# Mutations in an antibody Fv against a bacterial DUF309 protein

The target was a DUF309 domain-containing protein from Bacteria.

Target sequence: MHKHIQKFTKCLNEERFYDAHEALEEAWFPRRFEDDKEVKLLKGFINASVSFELLKRGREQQSKKVWANYLKYRPYIFEIDSAYQNSYYQLSRLIEQRRFSIFLSFTAIKSKNAPNAIRLDVKNKYFG

Starting Fv, numbered sequentially along each chain: VH: QVQLVQSGAEVKKPGSSVKVSCKASGGTFGSYTISWVRQAPGQGLEYLGYIIPNSGHTNYNEKFKGRVTITADKSTSTAYMELSSLRSEDTAVYYCARSTIYRFLTINDDYVWGQGTMVTVSS VL: DVVMTQSPLSLPVTLGQPASISCRSSQSLLEDDGLYYLNWFQQRPGQSPRRLIYKVSNRDSGVPDRFSGSGSGTDFTLKISRVEAEDVGVYYCMQESHSPPTFGQGTKLEIK

Predicted complex (target, then binder):
Amino acid sequence: MHKHIQKFTKCLNEERFYDAHEALEEAWFPRRFEDDKEVKLLKGFINASVSFELLKRGREQQSKKVWANYLKYRPYIFEIDSAYQNSYYQLSRLIEQRRFSIFLSFTAIKSKNAPNAIRLDVKNKYFG
Amino acid sequence: QVQLVQSGAEVKKPGSSVKVSCKASGGTFGSYTISWVRQAPGQGLEYLGYIIPNSGHTNYNEKFKGRVTITADKSTSTAYMELSSLRSEDTAVYYCARSTIYRFLTINDDYVWGQGTMVTVSS
Amino acid sequence: DVVMTQSPLSLPVTLGQPASISCRSSQSLLEDDGLYYLNWFQQRPGQSPRRLIYKVSNRDSGVPDRFSGSGSGTDFTLKISRVEAEDVGVYYCMQESHSPPTFGQGTKLEIK
Repeated sequence: MHKHIQKFTKCLNEERFYDAHEALEEAWFPRRFEDDKEVKLLKGFINASVSFELLKRGREQQSKKVWANYLKYRPYIFEIDSAYQNSYYQLSRLIEQRRFSIFLSFTAIKSKNAPNAIRLDVKNKYFG
Repeated sequence: QVQLVQSGAEVKKPGSSVKVSCKASGGTFGSYTISWVRQAPGQGLEYLGYIIPNSGHTNYNEKFKGRVTITADKSTSTAYMELSSLRSEDTAVYYCARSTIYRFLTINDDYVWGQGTMVTVSS
Repeated sequence: DVVMTQSPLSLPVTLGQPASISCRSSQSLLEDDGLYYLNWFQQRPGQSPRRLIYKVSNRDSGVPDRFSGSGSGTDFTLKISRVEAEDVGVYYCMQESHSPPTFGQGTKLEIK
């Protein structure tokens, strides 16, 4: 498990979202049939990386659907008893900071291209 | 291009065991499953189980629990399926198949089958 | 185990006409990620199986676009818009949503 989390974090920081999702999928696949909250949480983290890859490919609507799965499973961080619980909390912070950073880039681009641009509601679009 | 080549046909007596091999060539870097599927004469496909050769993780169809053992040798890129306590209803063509473990994005992945190994169980 | 039931079991079709094969599961194949892990395989006479469709509707590489898949819940369909001579064989659905993976009984497609 530790190796998969390290690779996921590295790939995520390097914006290699396809490689990031594979790193956790290797840990998830052998356990995929288990009815277990930690397994579902791993699926949540995988879906977060998939959402970023879909944004990179210009598939915003599909990315939003997949991001909703991350949000669905994220609360399981506080409902599991795992040796990796602190690592999962740090992953959720990194994922959400990246999501917010993507939103700020959209805002900056829109403001530059349209000086009187519409302000985006960050709270409603990227954090809900 | 990945190719899977299986061992030759076997004729076995009831109560004995059979071990079928599946050698992969031209494999790509990454994680994958090697699955085993059988087909009795004139019948449909039946799933036996799989192995992930990189980790040694296995998953078995409960119907065959205690009779099927799936193994892999990474140094020779070969998977094996051993079926024990053979019965006449185990007469079938046994296939191996290779698939990626990755499920959440569309992947340019080949689902590749071996040529099949006929196992005949007769008294 | 999840039982996969195909209909029809035998499908004689006139060359150039459409064909439709139904597959029904004994329980929902919907995963908690909103996906269905349902595959379609073709087995031509004397050959090993070949995957045509994965995740309900995604064609494998090299599969002609006359093949399409659809469905949700427990009901899935493989369609061939215009049957060609090379399409003769047995078609199987297979689920991977539940352990163990299971196949339908097969549908034998023949030219009239």

Nothing here was measured: the structures and the effects on binding are all computational predictions.

## Design 1: heavy I107D

Compared with the starting Fv, heavy I107D produced tighter predicted binding. The isoleucine, in CDR-H3, had only grazed target Y18. The aspartate settled against that tyrosine and formed a salt bridge with target R57, so the gain probably came from placing a carboxylate within reach of the arginine. This design became the template, the best so far and the basis for the next mutation.

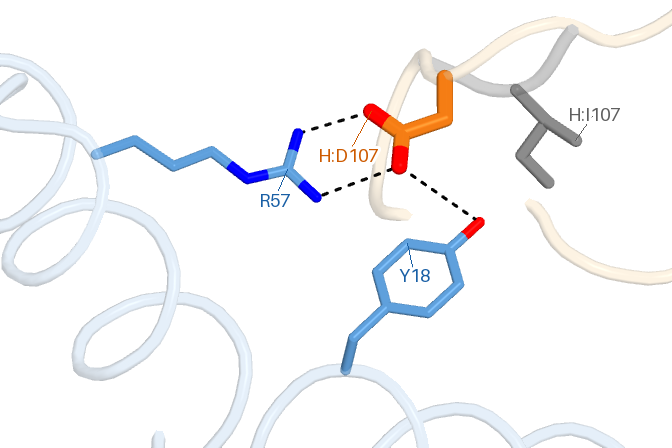
Heavy I107D beside target Y18 and R57, with the old side chain in gray, the new one in orange and the target residues in blue. Throughout, dashed lines are the polar contacts of just the one model drawn; the text counts only contacts that most of the models share.

## Design 2: heavy I101R

Heavy I101R was predicted to destabilize the complex severely. In the template, this CDR-H3 isoleucine lay against the helical target residues E26 and F29. The arginine still touched both and added a salt bridge to E26, while light E31 gained one to target K43. However, heavy T33 came away from target F29, and heavy Y102 lost its packing and hydrogen bond with target E26.

The longer, charged side chain seems to have disturbed its neighbours at a cost that the new ion pairs could not repay. The template kept its isoleucine.

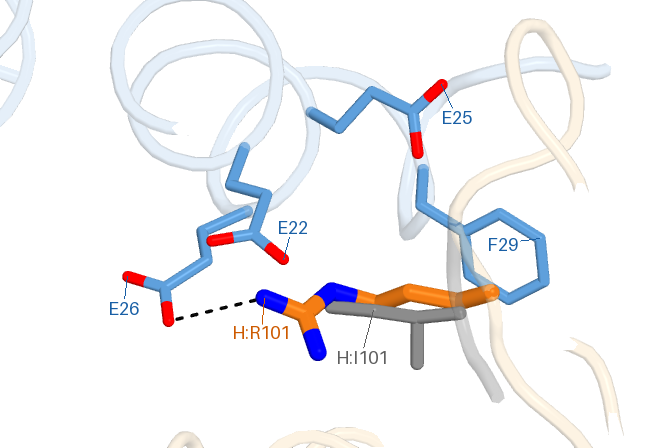
Heavy I101R with target E22, E25, E26 and F29.

## Design 3: heavy T106V

When heavy T106V was introduced, the modelled complex was tighter. The threonine, also in CDR-H3, had made no lasting contact with the target, and the valine just brushed target Y18. Valine has nearly the same branched shape, with a methyl in place of the hydroxyl. It may have suited the edge of the aromatic ring better or steadied the loop, but so faint a contact does not settle the reason. The mutation joined heavy I107D in the template.

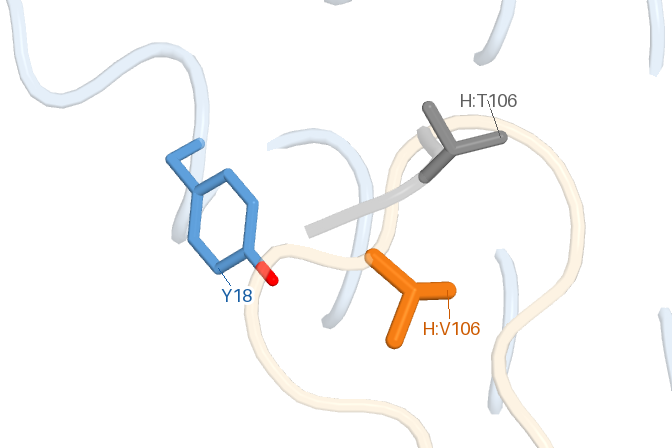
Heavy T106V next to target Y18.

## Design 4: light P101Y

Light P101Y gave predicted binding about equivalent to the template's. The proline in CDR-L3 had not engaged the target, whereas the tyrosine reached across to hydrogen-bond with target R32 and rest against target F33. Giving up proline's restraint on the backbone may have offset those additions, though the contacts themselves showed no penalty. The mutation was not carried forward.

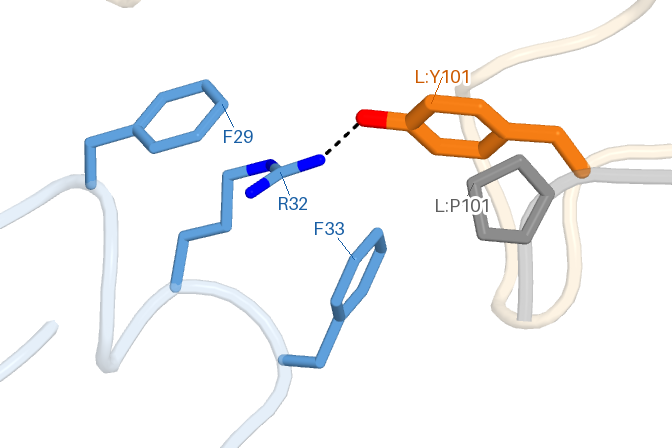
Light P101Y with target F29, R32 and F33.

## Design 5: heavy L105D

Heavy L105D greatly destabilized the computed complex. This CDR-H3 leucine had nestled against target Y18, V50 and E53, with a backbone hydrogen bond to target H21. The aspartate held none of these contacts. The damage also spread to heavy D107, which lost its packing and backbone hydrogen bond with target Y18.

A carboxylate is costly to strip of water against a valine and an aromatic ring, and target E53 would be expected to repel it. The same side chain that had helped at heavy 107 thus appeared badly matched to a surface only two positions away. Leucine stayed.

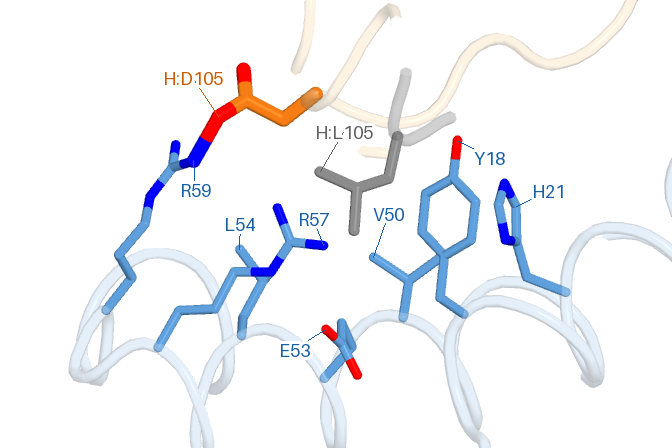
Heavy L105D among target Y18, H21, V50, E53, L54, R57 and R59.

## Design 6: heavy D107L

With heavy D107L, the predicted complex was far weaker. In the template, the CDR-H3 aspartate combined packing and a backbone hydrogen bond at target Y18 with its salt bridge to target R57. Leucine leaned on both residues but made neither polar interaction, and a new backbone hydrogen bond between light D33 and target Y73 did not make up the difference.

Aspartate had now outperformed both isoleucine and leucine here, which suggested that filling the space mattered less than giving the arginine a partner. The aspartate was retained.

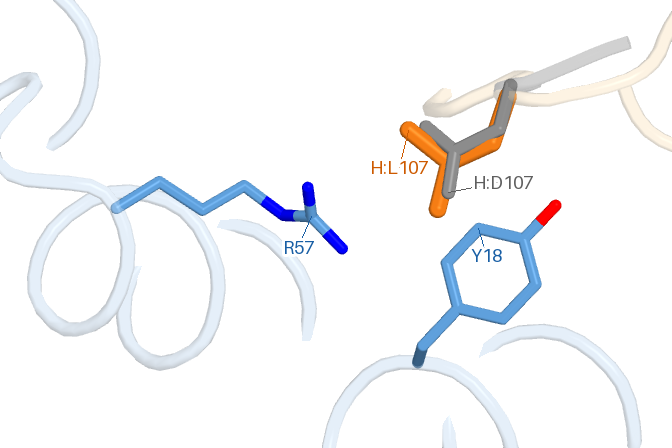
Heavy D107L with target Y18 and R57.

## Design 7: light Y36T

Set against the template, light Y36T produced tighter computed binding. Neither the tyrosine nor the threonine at this CDR-L1 position was in sustained contact with the target. The visible change was in the same loop, where light D33 gained a backbone hydrogen bond to target Y73.

The effect was presumably indirect, with the smaller side chain letting the loop sit more comfortably against the target. That hydrogen bond was no guarantee of improvement, since it had also appeared with heavy D107L. Light Y36T entered the template alongside heavy T106V and I107D.

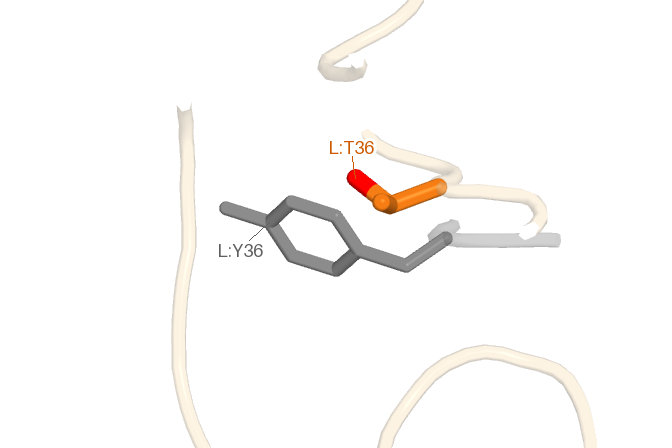
Light Y36T, with no target residue near enough to be drawn.

## Design 8: heavy D107N

The predicted outcome of heavy D107N was a less stable complex. Asparagine is about the size of aspartate but neutral, and it kept neither the salt bridge to target R57 nor the packing and backbone hydrogen bond at target Y18. Nearby in CDR-H3, heavy L105 picked up target L54 while losing its contact with target E53 and its backbone hydrogen bond to target H21.

Because shape changed so little, this was the cleanest indication that negative charge held this stretch of the loop in place. The contacts did not explain why leucine had cost more than asparagine, and the two were tried on different templates. Heavy D107 remained.

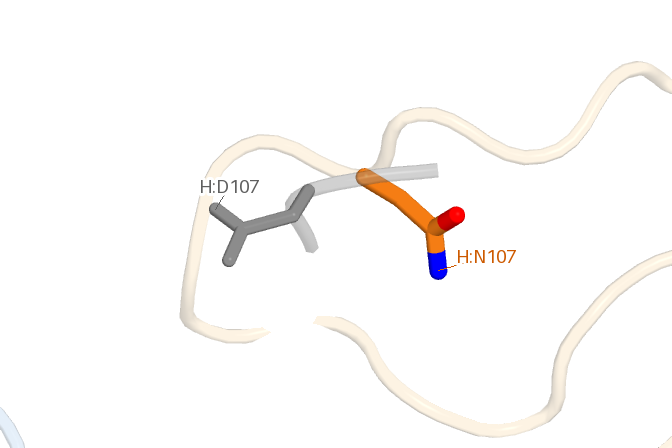
Heavy D107N, with the old binder laid onto the new pose and no target residue close enough to be drawn.

## Design 9: heavy Y102K

Once heavy Y102K was introduced, the modelled complex was much weaker. The CDR-H3 tyrosine had lain across target E22, E25 and E26, hydrogen-bonding to E26. The lysine formed a salt bridge with target E22 and a hydrogen bond with target Y18, and packed against both, but it no longer touched E25 or E26.

A positive charge looks like a natural match for a cluster of glutamates. Their methylene groups also offer a packing surface, however, and a broad ring probably covered it better than a thin, flexible chain could. The template was left as it was.

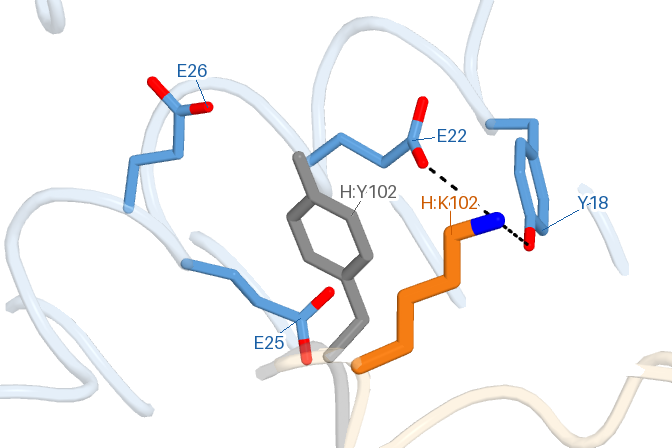
Heavy Y102K with target Y18, E22, E25 and E26.

## Design 10: light S99T

Light S99T produced much the same predicted binding as the template. The serine in CDR-L3 sat against target F33, and so did the threonine. Its extra methyl group found no new partner and apparently caused no crowding. Serine was kept.

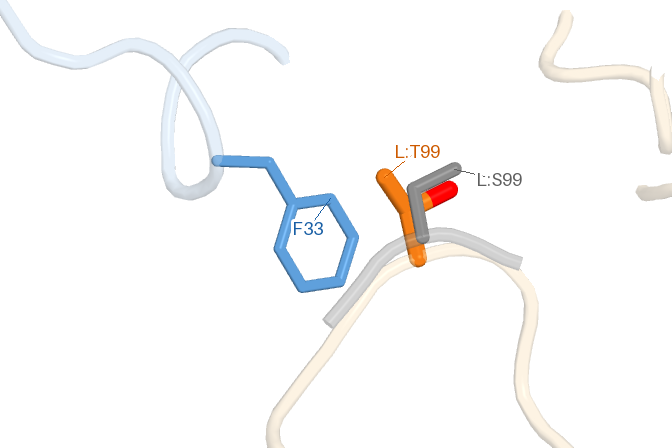
Light S99T beside target F33.

## Design 11: heavy I52F

Heavy I52F destabilized the modelled complex. The isoleucine in CDR-H2 had contacted target F29, and the larger phenylalanine extended over target E26 and P30 as well. Elsewhere in the interface, light D33 lost its backbone hydrogen bond to target Y73.

Target F29 was already well surrounded by heavy-chain residues, so the added bulk may have nudged the Fv out of its preferred seating. The mutation was dropped.

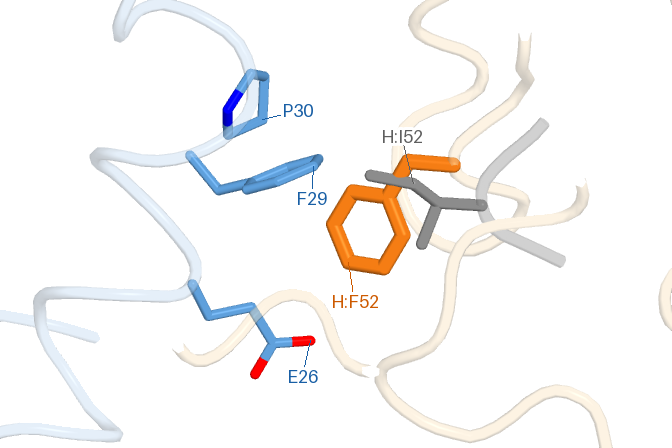
Heavy I52F with target E26, F29 and P30.

## Design 12: heavy Y102F

With heavy Y102F in place, the predicted stability of the complex was essentially no different. The phenylalanine preserved the CDR-H3 packing across target E22, E25 and E26 but, lacking the hydroxyl, lost the hydrogen bond to E26. In CDR-H2, heavy I52 gained contact with target P30, and heavy H57 formed a hydrogen bond to that proline's backbone.

Read together with the lysine result, this pointed to the ring as the important part of the tyrosine, although the new CDR-H2 contacts could have masked a small loss. The template retained tyrosine.

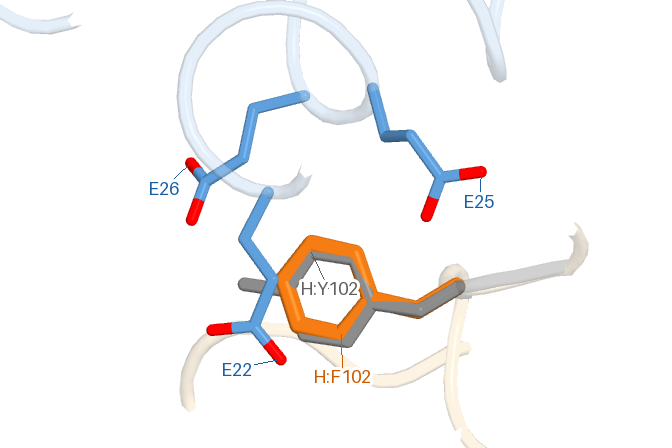
Heavy Y102F with target E22, E25 and E26.

## Design 13: light D32M

Relative to the template, light D32M gave roughly equivalent computed binding. The CDR-L1 aspartate had made salt bridges with target K40 and K43 and backbone hydrogen bonds with target K72 and Y73, besides touching and hydrogen-bonding to Y73. Methionine replaced that polar network with packing against target K72, Y73 and Y76.

The surroundings adjusted too. Light E31 took up a salt bridge with target K43, light D33 shifted its packing from target K43 to N69, and heavy F104 gained contact with target N47. The neighbouring acid and the new packing plausibly compensated for the missing aspartate. With no net gain, light D32 stayed.

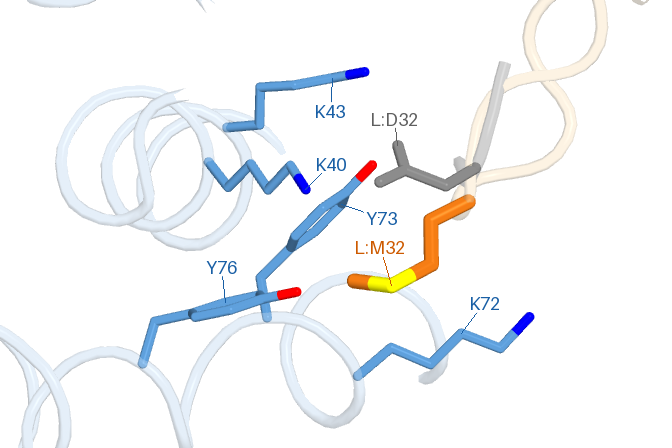
Light D32M with target K40, K43, K72, Y73 and Y76.

## Design 14: light S99N

Light S99N left the predicted stability of the complex about unchanged. Like serine and threonine before it, the asparagine in CDR-L3 lay against target F33, and its amide added no hydrogen bond to the target. The position seemed indifferent among these small polar side chains, and the mutation was not adopted.

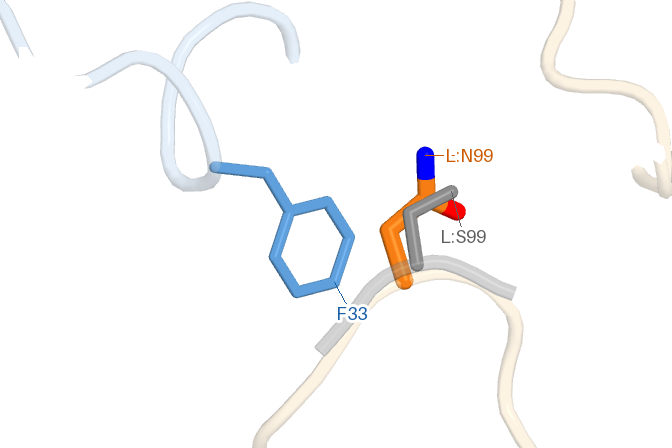
Light S99N beside target F33.

## The best design: heavy T106V, heavy I107D and light Y36T

The best of the series was design 7. Its predicted binding was far better than that of the starting Fv, and its interface was modelled with confidence.

Final sequence: VH: QVQLVQSGAEVKKPGSSVKVSCKASGGTFGSYTISWVRQAPGQGLEYLGYIIPNSGHTNYNEKFKGRVTITADKSTSTAYMELSSLRSEDTAVYYCARSTIYRFLVDNDDYVWGQGTMVTVSS VL: DVVMTQSPLSLPVTLGQPASISCRSSQSLLEDDGLTYLNWFQQRPGQSPRRLIYKVSNRDSGVPDRFSGSGSGTDFTLKISRVEAEDVGVYYCMQESHSPPTFGQGTKLEIK

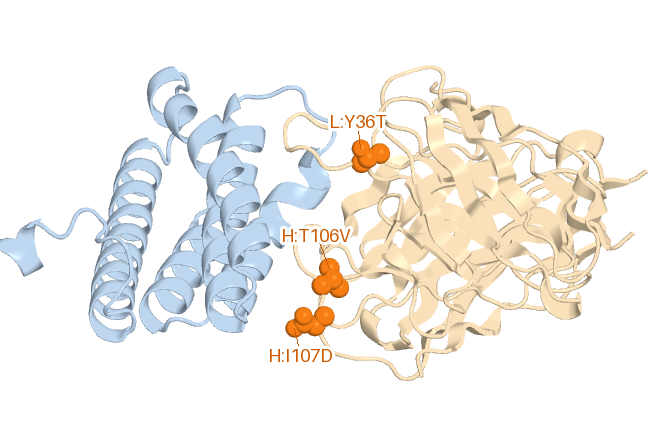
The whole final complex, with the target in pale blue, the binder in pale orange and the side chains of heavy V106, heavy D107 and light T36 as orange spheres.

## What this target wants from a binder

The predictions favored an interface carried mainly by CDR-H3 against the target's helices. They preferred isoleucine at heavy 101 against target E26 and F29, an aromatic ring at heavy 102 across target E22, E25 and E26, and a hydrophobic leucine at heavy 105 by target Y18 and V50. Heavy 107 did best with a negative charge facing target R57. Heavy R103 and F104 made backbone hydrogen bonds with target E25 and lay against target W28, but neither was varied, so their side-chain preferences remained unknown.

Around that core, the models favored valine over threonine at heavy 106 and threonine over tyrosine at light 36, possibly through effects on loop shape. The light-chain contacts were more forgiving: light 32 accepted aspartate or methionine, light 99 accepted serine, threonine or asparagine, and light 101 accepted proline or tyrosine.

The predictions argued against long basic side chains at heavy 101 and 102, despite the nearby target glutamates. They also disfavored an acid at heavy 105, a neutral residue at heavy 107 and a bulky ring at heavy 52. A new salt bridge or a broader contact brought no predicted benefit in the designs where it came at the expense of the existing fit.